# Shaping an antibody Fv against a carrier domain-containing protein

The site on this carrier domain-containing protein from Actinomycetota sets exposed hydrophobic side chains among aspartates and arginines. A binder has to cover the nonpolar surface while accommodating charges of both signs. All structures and outcomes here are model predictions, and none has been checked by experiment.

Target sequence: MRQVPADEAIEFLYEISPVPRIGPDTRFGELGLDSLAVIEWIRHLEDQLGVDLDVRGIDFRDFGHYSVAKVLDILHEHVVPA

Starting Fv: VH: QVQLVQSGAEVKKPGSSVKVSCKASGYTFTDYEMHWVRQAPGQGLEWIGYILAYVGTTEYNQKFKDKATITADESTNTAYMELSSLRSEDTAVYYCARDHDGFDYWGQGTLVTVSS VL: DIQMTQSPSTLSASVGDRVTITCSASSSVNTVHWYQQKPGKAPKLLIYTTSKLQSGVPARFSGSGSGTEFTLTISSLQPDDFATYYCHQDSPSSSTFGQGTKVEVK

The two are predicted to dock like this:
Amino acid sequence: MRQVPADEAIEFLYEISPVPRIGPDTRFGELGLDSLAVIEWIRHLEDQLGVDLDVRGIDFRDFGHYSVAKVLDILHEHVVPA
Amino acid sequence: QVQLVQSGAEVKKPGSSVKVSCKASGYTFTDYEMHWVRQAPGQGLEWIGYILAYVGTTEYNQKFKDKATITADESTNTAYMELSSLRSEDTAVYYCARDHDGFDYWGQGTLVTVSS
Amino acid sequence: DIQMTQSPSTLSASVGDRVTITCSASSSVNTVHWYQQKPGKAPKLLIYTTSKLQSGVPARFSGSGSGTEFTLTISSLQPDDFATYYCHQDSPSSSTFGQGTKVEVK
């Protein structure tokens, strides 16, 4: 089972977020991402890592209160076993 | 060419339920929130709730949490809103609307009339 | 819930007038959207994200504001602009609309 690497996930956030500094401790809600941008980020992670994520039941509005690191932990728990 | 086409007008008795459909075309249905808004005769707009089909989650206006149920069918690109325990004050036009930096596309509206 | 209060509720105006509609939020909101609605029709998005003009909307429409106070301005009212206008917030809280402002012939 492949983990979602924080460094690679954060690199793509720089491409889609207007925020100039993003790290694992950055609050996800500060990234200025709408639902479509979050979907594109998740799809990018799936493609880069060769994994499928079961996103059903994830509430993107909840992400706003979490750090980027915590959001990645949540996504990792949703990786579909091979 | 984005279109939202809603089901036709309904006349219902108090205590019954109704299910309004909203068929989307011209865009990737799962990737945009679908909202429901009502407008009682001569009144303003009132937000009911939404679904984001990509994740299958919903959010509701507290006023409508026990009244409305919003669902989506990805295979037909159709959102649904079911209203339960209908009362005369539920008489309104019900709209679906796509959210993309505001509600940029709206259905034509579905009149639901509740009368004894 | 954040309440959005529009002023005035009704506005009488003539073609060529400068029209200003205000929307006050009960607490700070990030952005406001504006809609036009004519009788028997669905609302139409005019202004999104406070100040951005939706495609196909005439340049005489503009929006501004921040925090709790927002405005829609029609620089020179045209016959097609007699309608009801709604403001709408969707961030940071659940969507709410203002009660509407009817712009009618003087």
């Amino acid at each position: 089972m492949r983990q979602v690497p924080a460094d690679e996930a954060i690199e793509f956030l720089y491409e889609i977020s207007p925020v100039p500094r993003i790290g694992p401790d950055t609050r996800f809600g500060e990234l200025g991402l709408d639902s479509l941008a979050v979907i594109e980020w998740i799809r990018h992670l799936e493609d880069q890592l060769g994994v499928d994520l079961d996103v059903r039941g994830i509430d993107f509005r909840d992400f706003g209160h979490y750090s980027v690191a915590k959001v990645l932990d949540i996504l990792h728990e949703h990786v579909v076993p091979a | 060419q984005v279109q939202l086409v809603q089901s036709g007008a309904e006349v219902k008795k108090p205590g019954s339920s109704v299910k309004v459909s909203c068929k989307a075309s011209g865009y990737t249905f799962t990737d945009y929130e679908m909202h429901w808004v009502r407008q009682a005769p001569g009144q303003g707009l009132e937000w009911i709730g939404y679904i984001l089909a990509y994740v299958g989650t919903t959010e509701y206006n507290q006023k409508f949490k026990d009244k409305a149920t919003i669902t989506a069918d990805e295979s037909t690109n159709t959102a649904y809103m079911e209203l339960s325990s209908l009362r005369s004050e539920d008489t309104a036009v019900y709209y679906c609307a796509r959210d993309h930096d505001g509600f940029d596309y709206w259905g034509q509206g579905t009149l639901v009339t509740v009368s004894s | 819930d954040i309440q959005m209060t529009q002023s005035p509720s009704t506005l009488s105006a003539s073609v060529g007038d400068r029209v200003t509609i205000t929307c006050s939020a009960s607490s700070s909101v990030n952005t406001v959207h504006w809609y036009q609605q004519k009788p028997g029709k669905a609302p139409k998005l005019l202004i999104y994200t406070t100040s951005k003009l939706q495609s196909g909307v005439p340049a005489r429409f503009s929006g501004s504001g921040s925090g709790t106070e927002f405005t829609l301005t029609i620089s020179s009212l045209q016959p097609d602009d007699f309608a009801t206008y709604y403001c709408h917030q969707d961030s940071p809280s659940s969507s709410t609309f203002g009660q509407g402002t009817k712009v009618e012939v003087k």

Binder residues are marked heavy or light and numbered sequentially along each chain. Each variant is compared with the parent sequence, the best design up to that point.

## Arginine in place of heavy Tyr50 and Thr57

Heavy Tyr50 lies against target Arg61 and hydrogen-bonds to it, while heavy Thr57 touches target Gly57. With two arginines, predicted binding is much weaker. No reliable pose emerges, possibly because Arg61 repels the added charges.

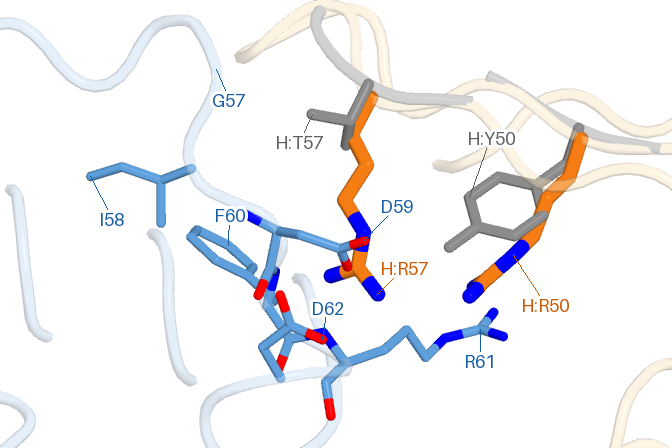
Heavy Arg50 and Arg57 overlaid on the parent pose near target Gly57 to Asp62, with old side chains gray, new ones orange and target residues blue. Here and below, any dashes link polar atoms that lie close in one sampled model; the text counts only contacts that most of the models share.

## Methionine in place of heavy Asp31, glutamate in place of heavy Tyr50

Heavy Asp31 touches target Ile39 and forms a salt bridge with target Arg43; heavy Tyr50 holds target Arg61. The calculation strongly disfavors this pair and cannot place it confidently. Losing both the salt bridge and the aromatic packing may be responsible.

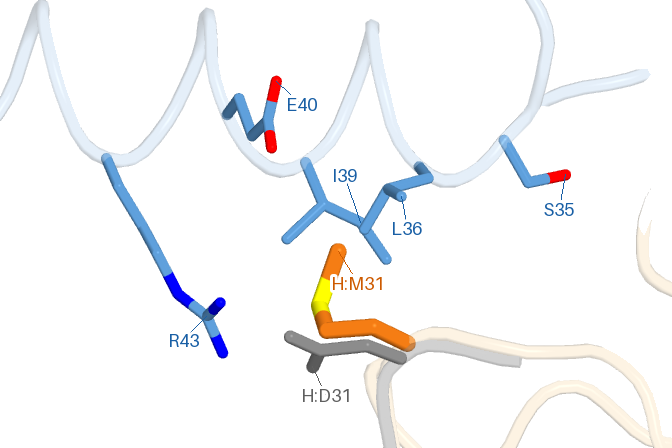
Heavy Met31 overlaid on the parent pose near target Leu36, Ile39 and Arg43.

## Isoleucine in place of heavy Asp31, tryptophan in place of heavy Val55

Heavy Asp31 pairs with target Arg43. Heavy Val55 nestles against target Val55, Ile58 and Phe60, with a backbone hydrogen bond to target Gly57. The variant is a far poorer predicted binder, with an uncertain pose. Isoleucine cannot keep the salt bridge, and tryptophan may overfill the valine's space.

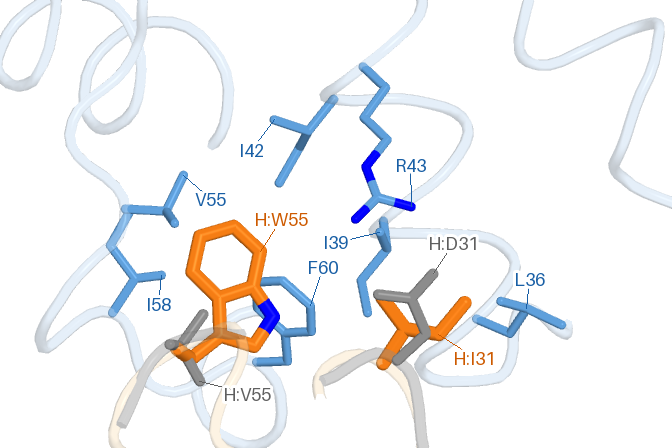
Heavy Ile31 and Trp55 overlaid on the parent pose near target Arg43, Val55 and Phe60.

## Phenylalanine in place of heavy Asp101, aspartate in place of light Pro92

Heavy Asp101, in CDR-H3, sits near the like charge of target Asp34, and light Pro92 has no lasting contact. These replacements are predicted to improve binding, and both are carried forward.

Heavy Phe101 rests on target Leu33 and Asp34, and light Asp92 makes a backbone hydrogen bond with target Arg61. Heavy His100 also gains a hydrogen bond to target Asp34. Relief of repulsion probably helps, though neither replacement is assessed alone.

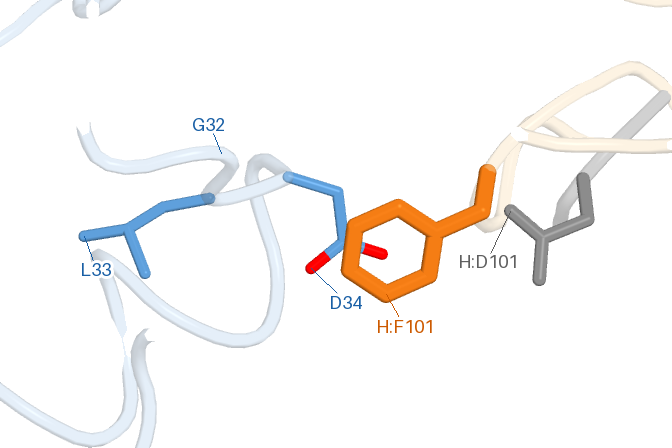
Phenylalanine in place of heavy Asp101, beside target Gly32, Leu33 and Asp34.

## Tryptophan in place of heavy Tyr54, tyrosine in place of heavy Val55

These CDR-H2 residues together cover target Ile39, Val55 and Phe60. Enlarging both is predicted to impair binding severely. The pose is unresolved, perhaps because this hydrophobic patch has little spare room.

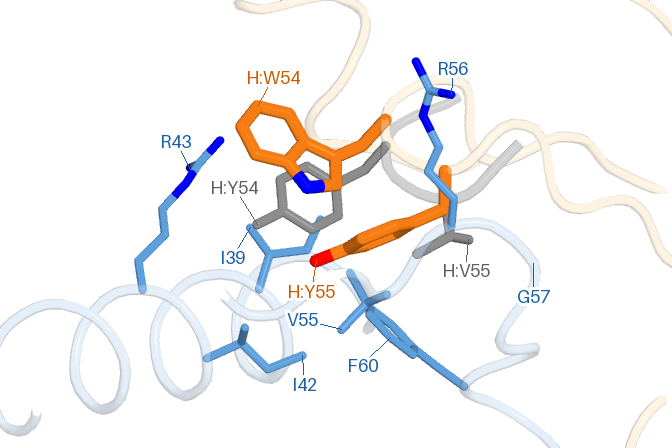
Heavy Trp54 and Tyr55 overlaid on the parent pose near target Ile39, Val55 and Phe60.

## Threonine, lysine and asparagine in place of heavy Tyr50, Glu59 and Asp99

Heavy Tyr50 now hydrogen-bonds to target Asp59 and leans on target Arg61. Heavy Glu59 faces the like charges of target Asp59 and Asp62, and heavy Asp99 only grazes target Asp34. The variant is a better predicted binder and becomes the parent sequence.

Heavy Lys59 forms salt bridges with target Asp59 and Asp62, whereas heavy Thr50 and Asn99 scarcely reach target Arg61. Elsewhere, heavy Asp31 gains backbone hydrogen bonds with target Ser35 and Leu36, as heavy Glu33 lets go of that serine. Turning repulsion into attraction is a plausible explanation, but the gain belongs to the three replacements together.

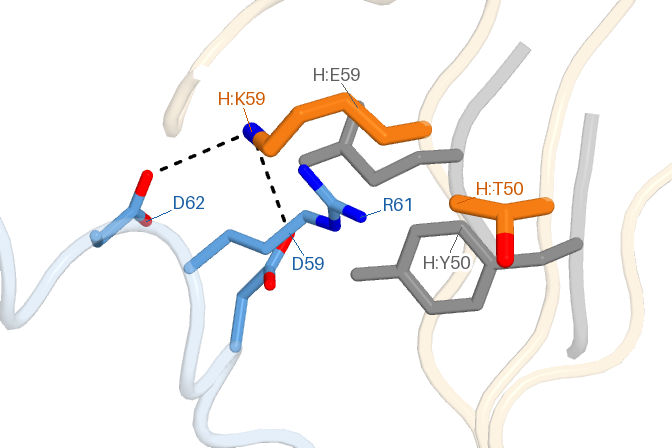
Lysine and threonine in place of heavy Glu59 and Tyr50, beside target Asp59, Arg61 and Asp62.

## Methionine in place of heavy Asp31, tyrosine in place of heavy Glu33

These CDR-H1 acids pair with target Arg43 and Arg61, respectively. Predicted binding is far weaker without them, and no dependable complex is found. Neutral side chains probably leave the two arginines less well compensated.

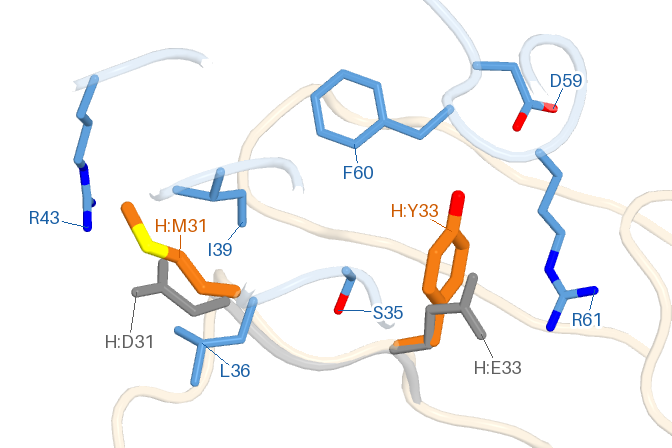
Heavy Met31 and Tyr33 overlaid on the parent pose near target Ser35, Arg43 and Arg61.

## Alanine, glutamate and aspartate in place of heavy Val55, Lys59 and Phe101

Heavy Val55 covers the hydrophobic patch, heavy Lys59 bridges target Asp59 and Asp62, and heavy Phe101 touches target Asp34. The combination is strongly disfavored by the calculation. Its pose is uncertain, but the restored acids likely renew repulsion while alanine buries less surface.

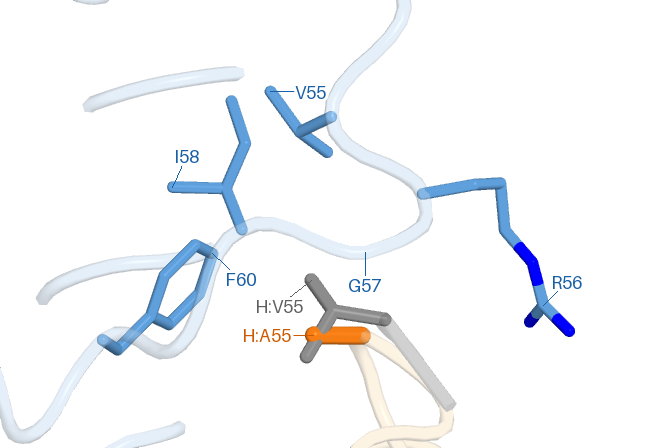
Heavy Ala55 overlaid on the parent pose near target Val55, Ile58 and Phe60.

## Arginine in place of heavy Glu33, tyrosine in place of heavy Gly56

Heavy Glu33 pairs with target Arg61, and heavy Gly56 just brushes target Arg56. The result is a much poorer predicted binder with no settled pose. The charge reversal may repel Arg61, and tyrosine may strain a loop that relies on glycine's flexibility.

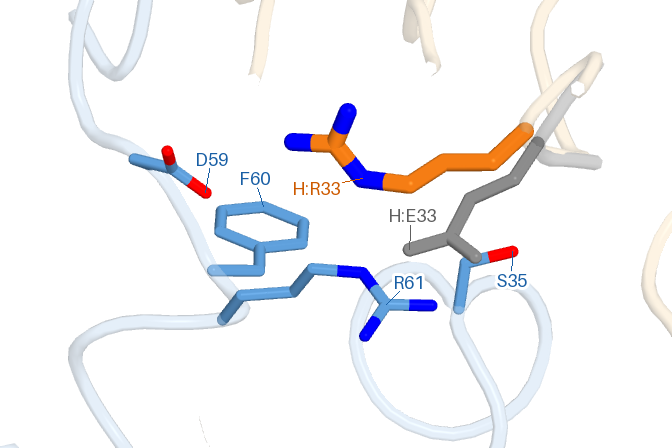
Heavy Arg33 overlaid on the parent pose near target Ser35, Asp59 and Arg61.

## Serine in place of heavy Thr50, leucine in place of heavy Gly56

The old residues make only glancing contact, with target Arg61 and Arg56 respectively. Replacing them is predicted to impair binding greatly, and the model finds no convincing pose. The contacts do not explain this, although a backbone need for glycine would fit both variants at heavy position 56.

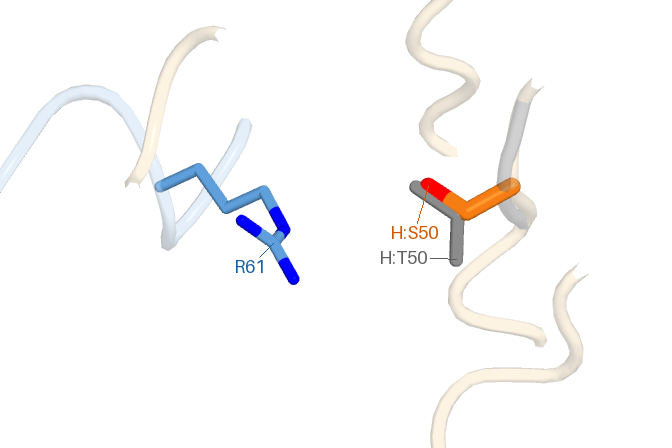
Heavy Ser50 overlaid on the parent pose near target Arg61.

## Glycine in place of heavy Asn99, arginine in place of heavy Phe101

Heavy Asn99 hardly meets target Arg61, while heavy Phe101 lies on target Asp34. Predicted binding is much weaker for this variant. Heavy Gly99 has no stable contact, and heavy Arg101 only skims target Asp34 without forming a salt bridge. Heavy Asp31 also loses its backbone hydrogen bonds and its contact with target Ile39, suggesting that changes in CDR-H3 shift the wider fit.

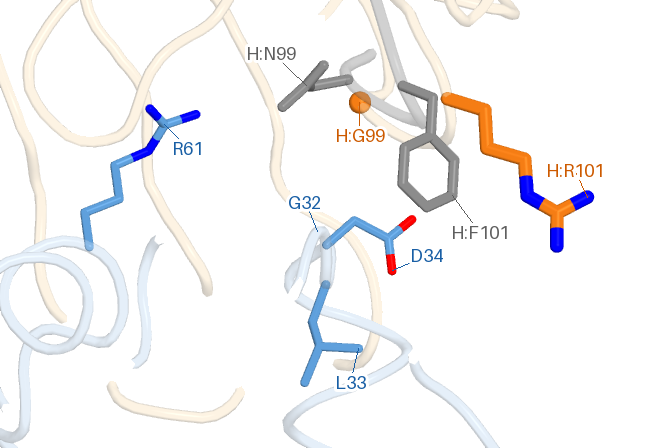
Glycine and arginine in place of heavy Asn99 and Phe101, with target Leu33, Asp34 and Arg61.

## Tryptophan in place of heavy Tyr32 and Tyr54, asparagine in place of light Asp92

Heavy Tyr32 touches target Leu36, heavy Tyr54 covers target Ile39, Val55 and Phe60, and light Asp92 meets target Gly64. The calculation heavily disfavors the variant and leaves its pose undetermined. Crowding would fit both appearances of heavy Trp54, though neither isolates it.

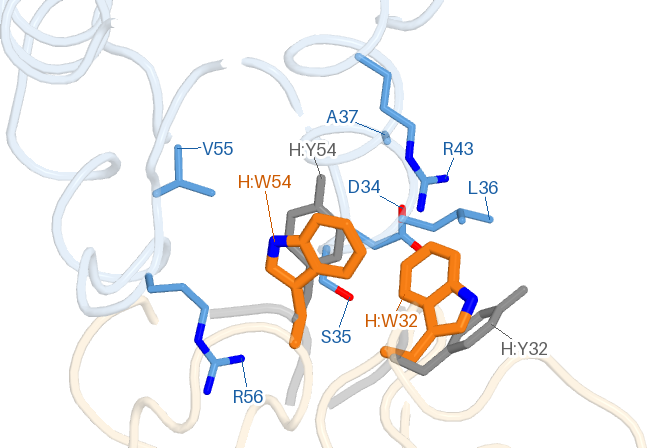
Heavy Trp32 and Trp54 overlaid on the parent pose near target Leu36, Arg43 and Val55.

## Serine, aspartate and arginine in place of heavy Leu52, Ala53 and Phe101

Heavy Leu52 contacts target Ser35 and Phe60, heavy Ala53 has a backbone hydrogen bond with target Arg56, and heavy Phe101 covers target Asp34. This more polar variant is a far poorer predicted binder. It has no trustworthy pose, and lost nonpolar packing is a possible cause.

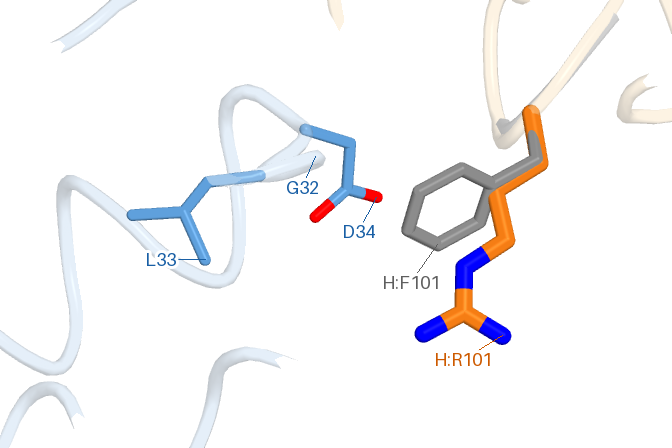
Heavy Arg101 overlaid on the parent pose near target Gly32, Leu33 and Asp34.

## Tyrosine in place of heavy Thr50, threonine in place of light Asp92

Heavy Thr50 scarcely reaches target Arg61, and light Asp92 rests against target Gly64. Predicted binding is stronger, and both replacements enter the parent sequence.

The restored heavy Tyr50 lies against target Arg61 and hydrogen-bonds to target Asp59, which also gains a bond from heavy Thr57. Light Thr92 keeps the contact with target Gly64. Heavy Lys59 loses contact with target Arg61, and heavy Asp31 its backbone bond with target Leu36. The ring probably fills space that threonine leaves open, so its earlier removal may have been a cost hidden within a favorable combination.

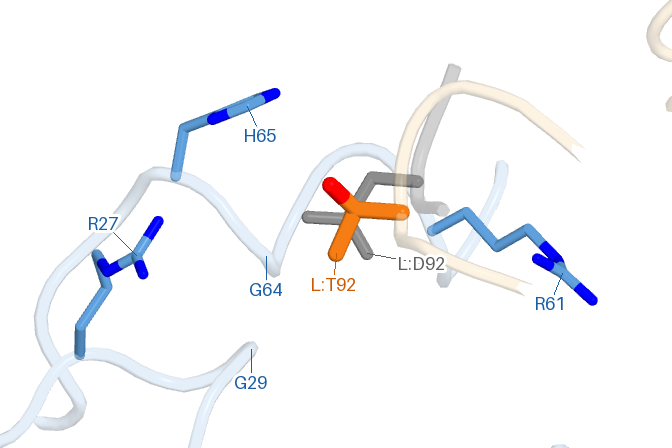
Threonine in place of light Asp92, with target Arg61, Gly64 and His65.

## Proline in place of heavy Val55 and light Thr92

Heavy Val55 sits on the hydrophobic patch and pairs its backbone with target Gly57; light Thr92 touches target Gly64. The prolines are predicted to impair binding sharply, leaving no clear pose. Proline lacks an amide hydrogen and restricts the backbone, which may disrupt that pairing or reshape either loop.

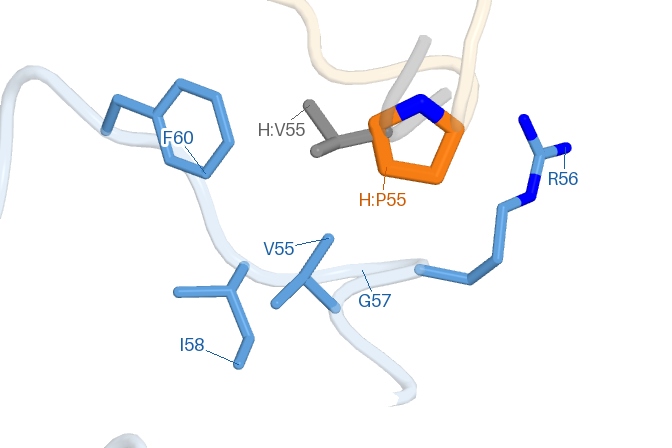
Heavy Pro55 overlaid on the parent pose near target Val55, Gly57 and Phe60.

## Glutamine in place of heavy Asp31 and light Asp90, threonine in place of heavy Phe101

Heavy Asp31 and light Asp90 form salt bridges with target Arg43 and Arg61, respectively, while heavy Phe101 touches target Asp34. The variant is a much poorer predicted binder.

Heavy Gln31 retains contacts with target Ser35, Leu36 and Ile39, light Gln90 merely grazes target Arg61, and heavy Thr101 hydrogen-bonds to target Asp34. Both salt bridges are gone, and one new hydrogen bond apparently cannot repay their loss and that of the ring.

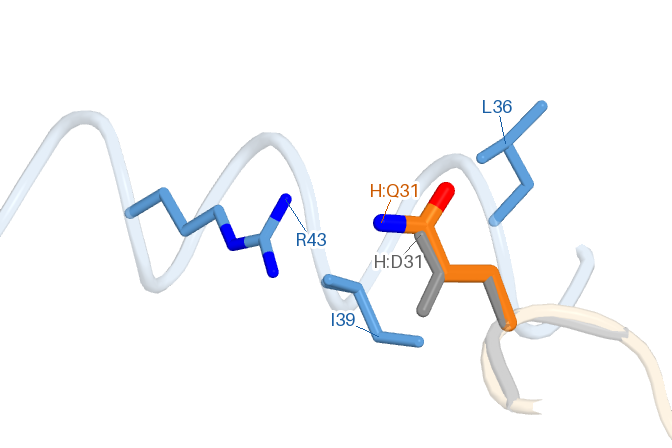
Glutamine in place of heavy Asp31, beside target Leu36, Ile39 and Arg43.

## Leucine in place of heavy Lys59, alanine in place of light Asp90

Heavy Lys59 touches target Asp59 and pairs with target Asp62; light Asp90 pairs with target Arg61. Predicted binding is far weaker, and the pose is unreliable. The likely cost is the removal of two complementary charges facing adjacent target residues.

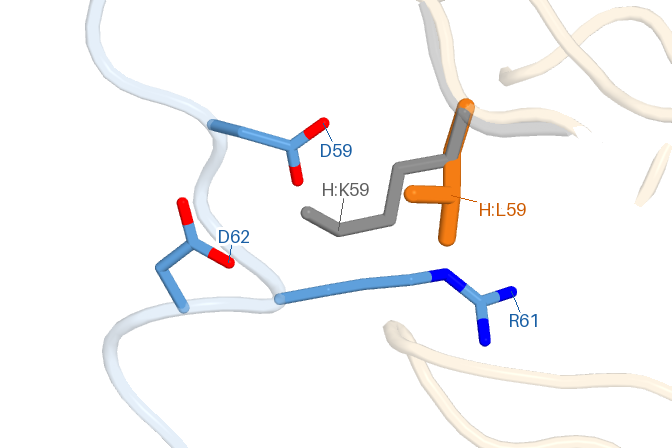
Heavy Leu59 overlaid on the parent pose near target Asp59, Arg61 and Asp62.

## The resulting design and what the target wants

The best design carries lysine in place of heavy Glu59, asparagine in place of heavy Asp99, phenylalanine in place of heavy Asp101 and threonine in place of light Pro92. It is a far better predicted binder than the starting Fv, and its interface is modelled with confidence.

Final Fv: VH: QVQLVQSGAEVKKPGSSVKVSCKASGYTFTDYEMHWVRQAPGQGLEWIGYILAYVGTTKYNQKFKDKATITADESTNTAYMELSSLRSEDTAVYYCARNHFGFDYWGQGTLVTVSS VL: DIQMTQSPSTLSASVGDRVTITCSASSSVNTVHWYQQKPGKAPKLLIYTTSKLQSGVPARFSGSGSGTEFTLTISSLQPDDFATYYCHQDSTSSSTFGQGTKVEVK

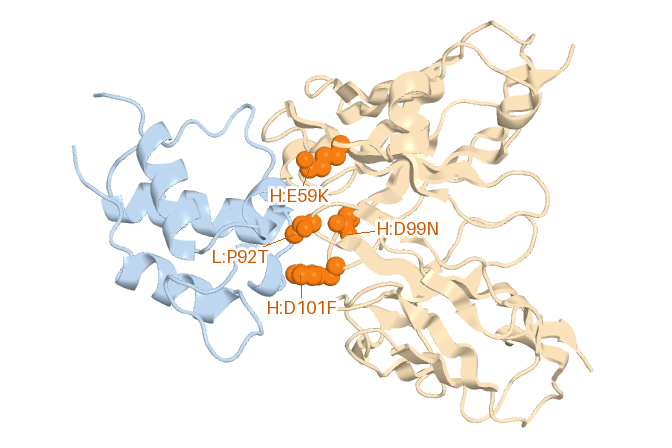
The whole final complex, with the target pale blue, the binder pale orange and side chains that differ from the start as orange spheres.

The predictions favor matching charge locally: acids at heavy 31 for target Arg43, acids at heavy 33 and light 90 for target Arg61, and lysine at heavy 59 beside target Asp59 and Asp62. In the framework, heavy Glu74 adds a salt bridge with target Arg56.

They also favor keeping heavy Leu52, Tyr54 and Val55 on the hydrophobic patch around target Phe60, followed by glycine at heavy 56. Aromatic rings appear to suit heavy 50, against target Arg61, and heavy 101, against target Asp34.

Because every variant combines replacements, these individual preferences are inferences. The predictions argue against setting acids opposite the target's aspartates, neutralizing salt bridges, putting arginine at heavy 101, or adding bulk or proline at the tip of CDR-H2.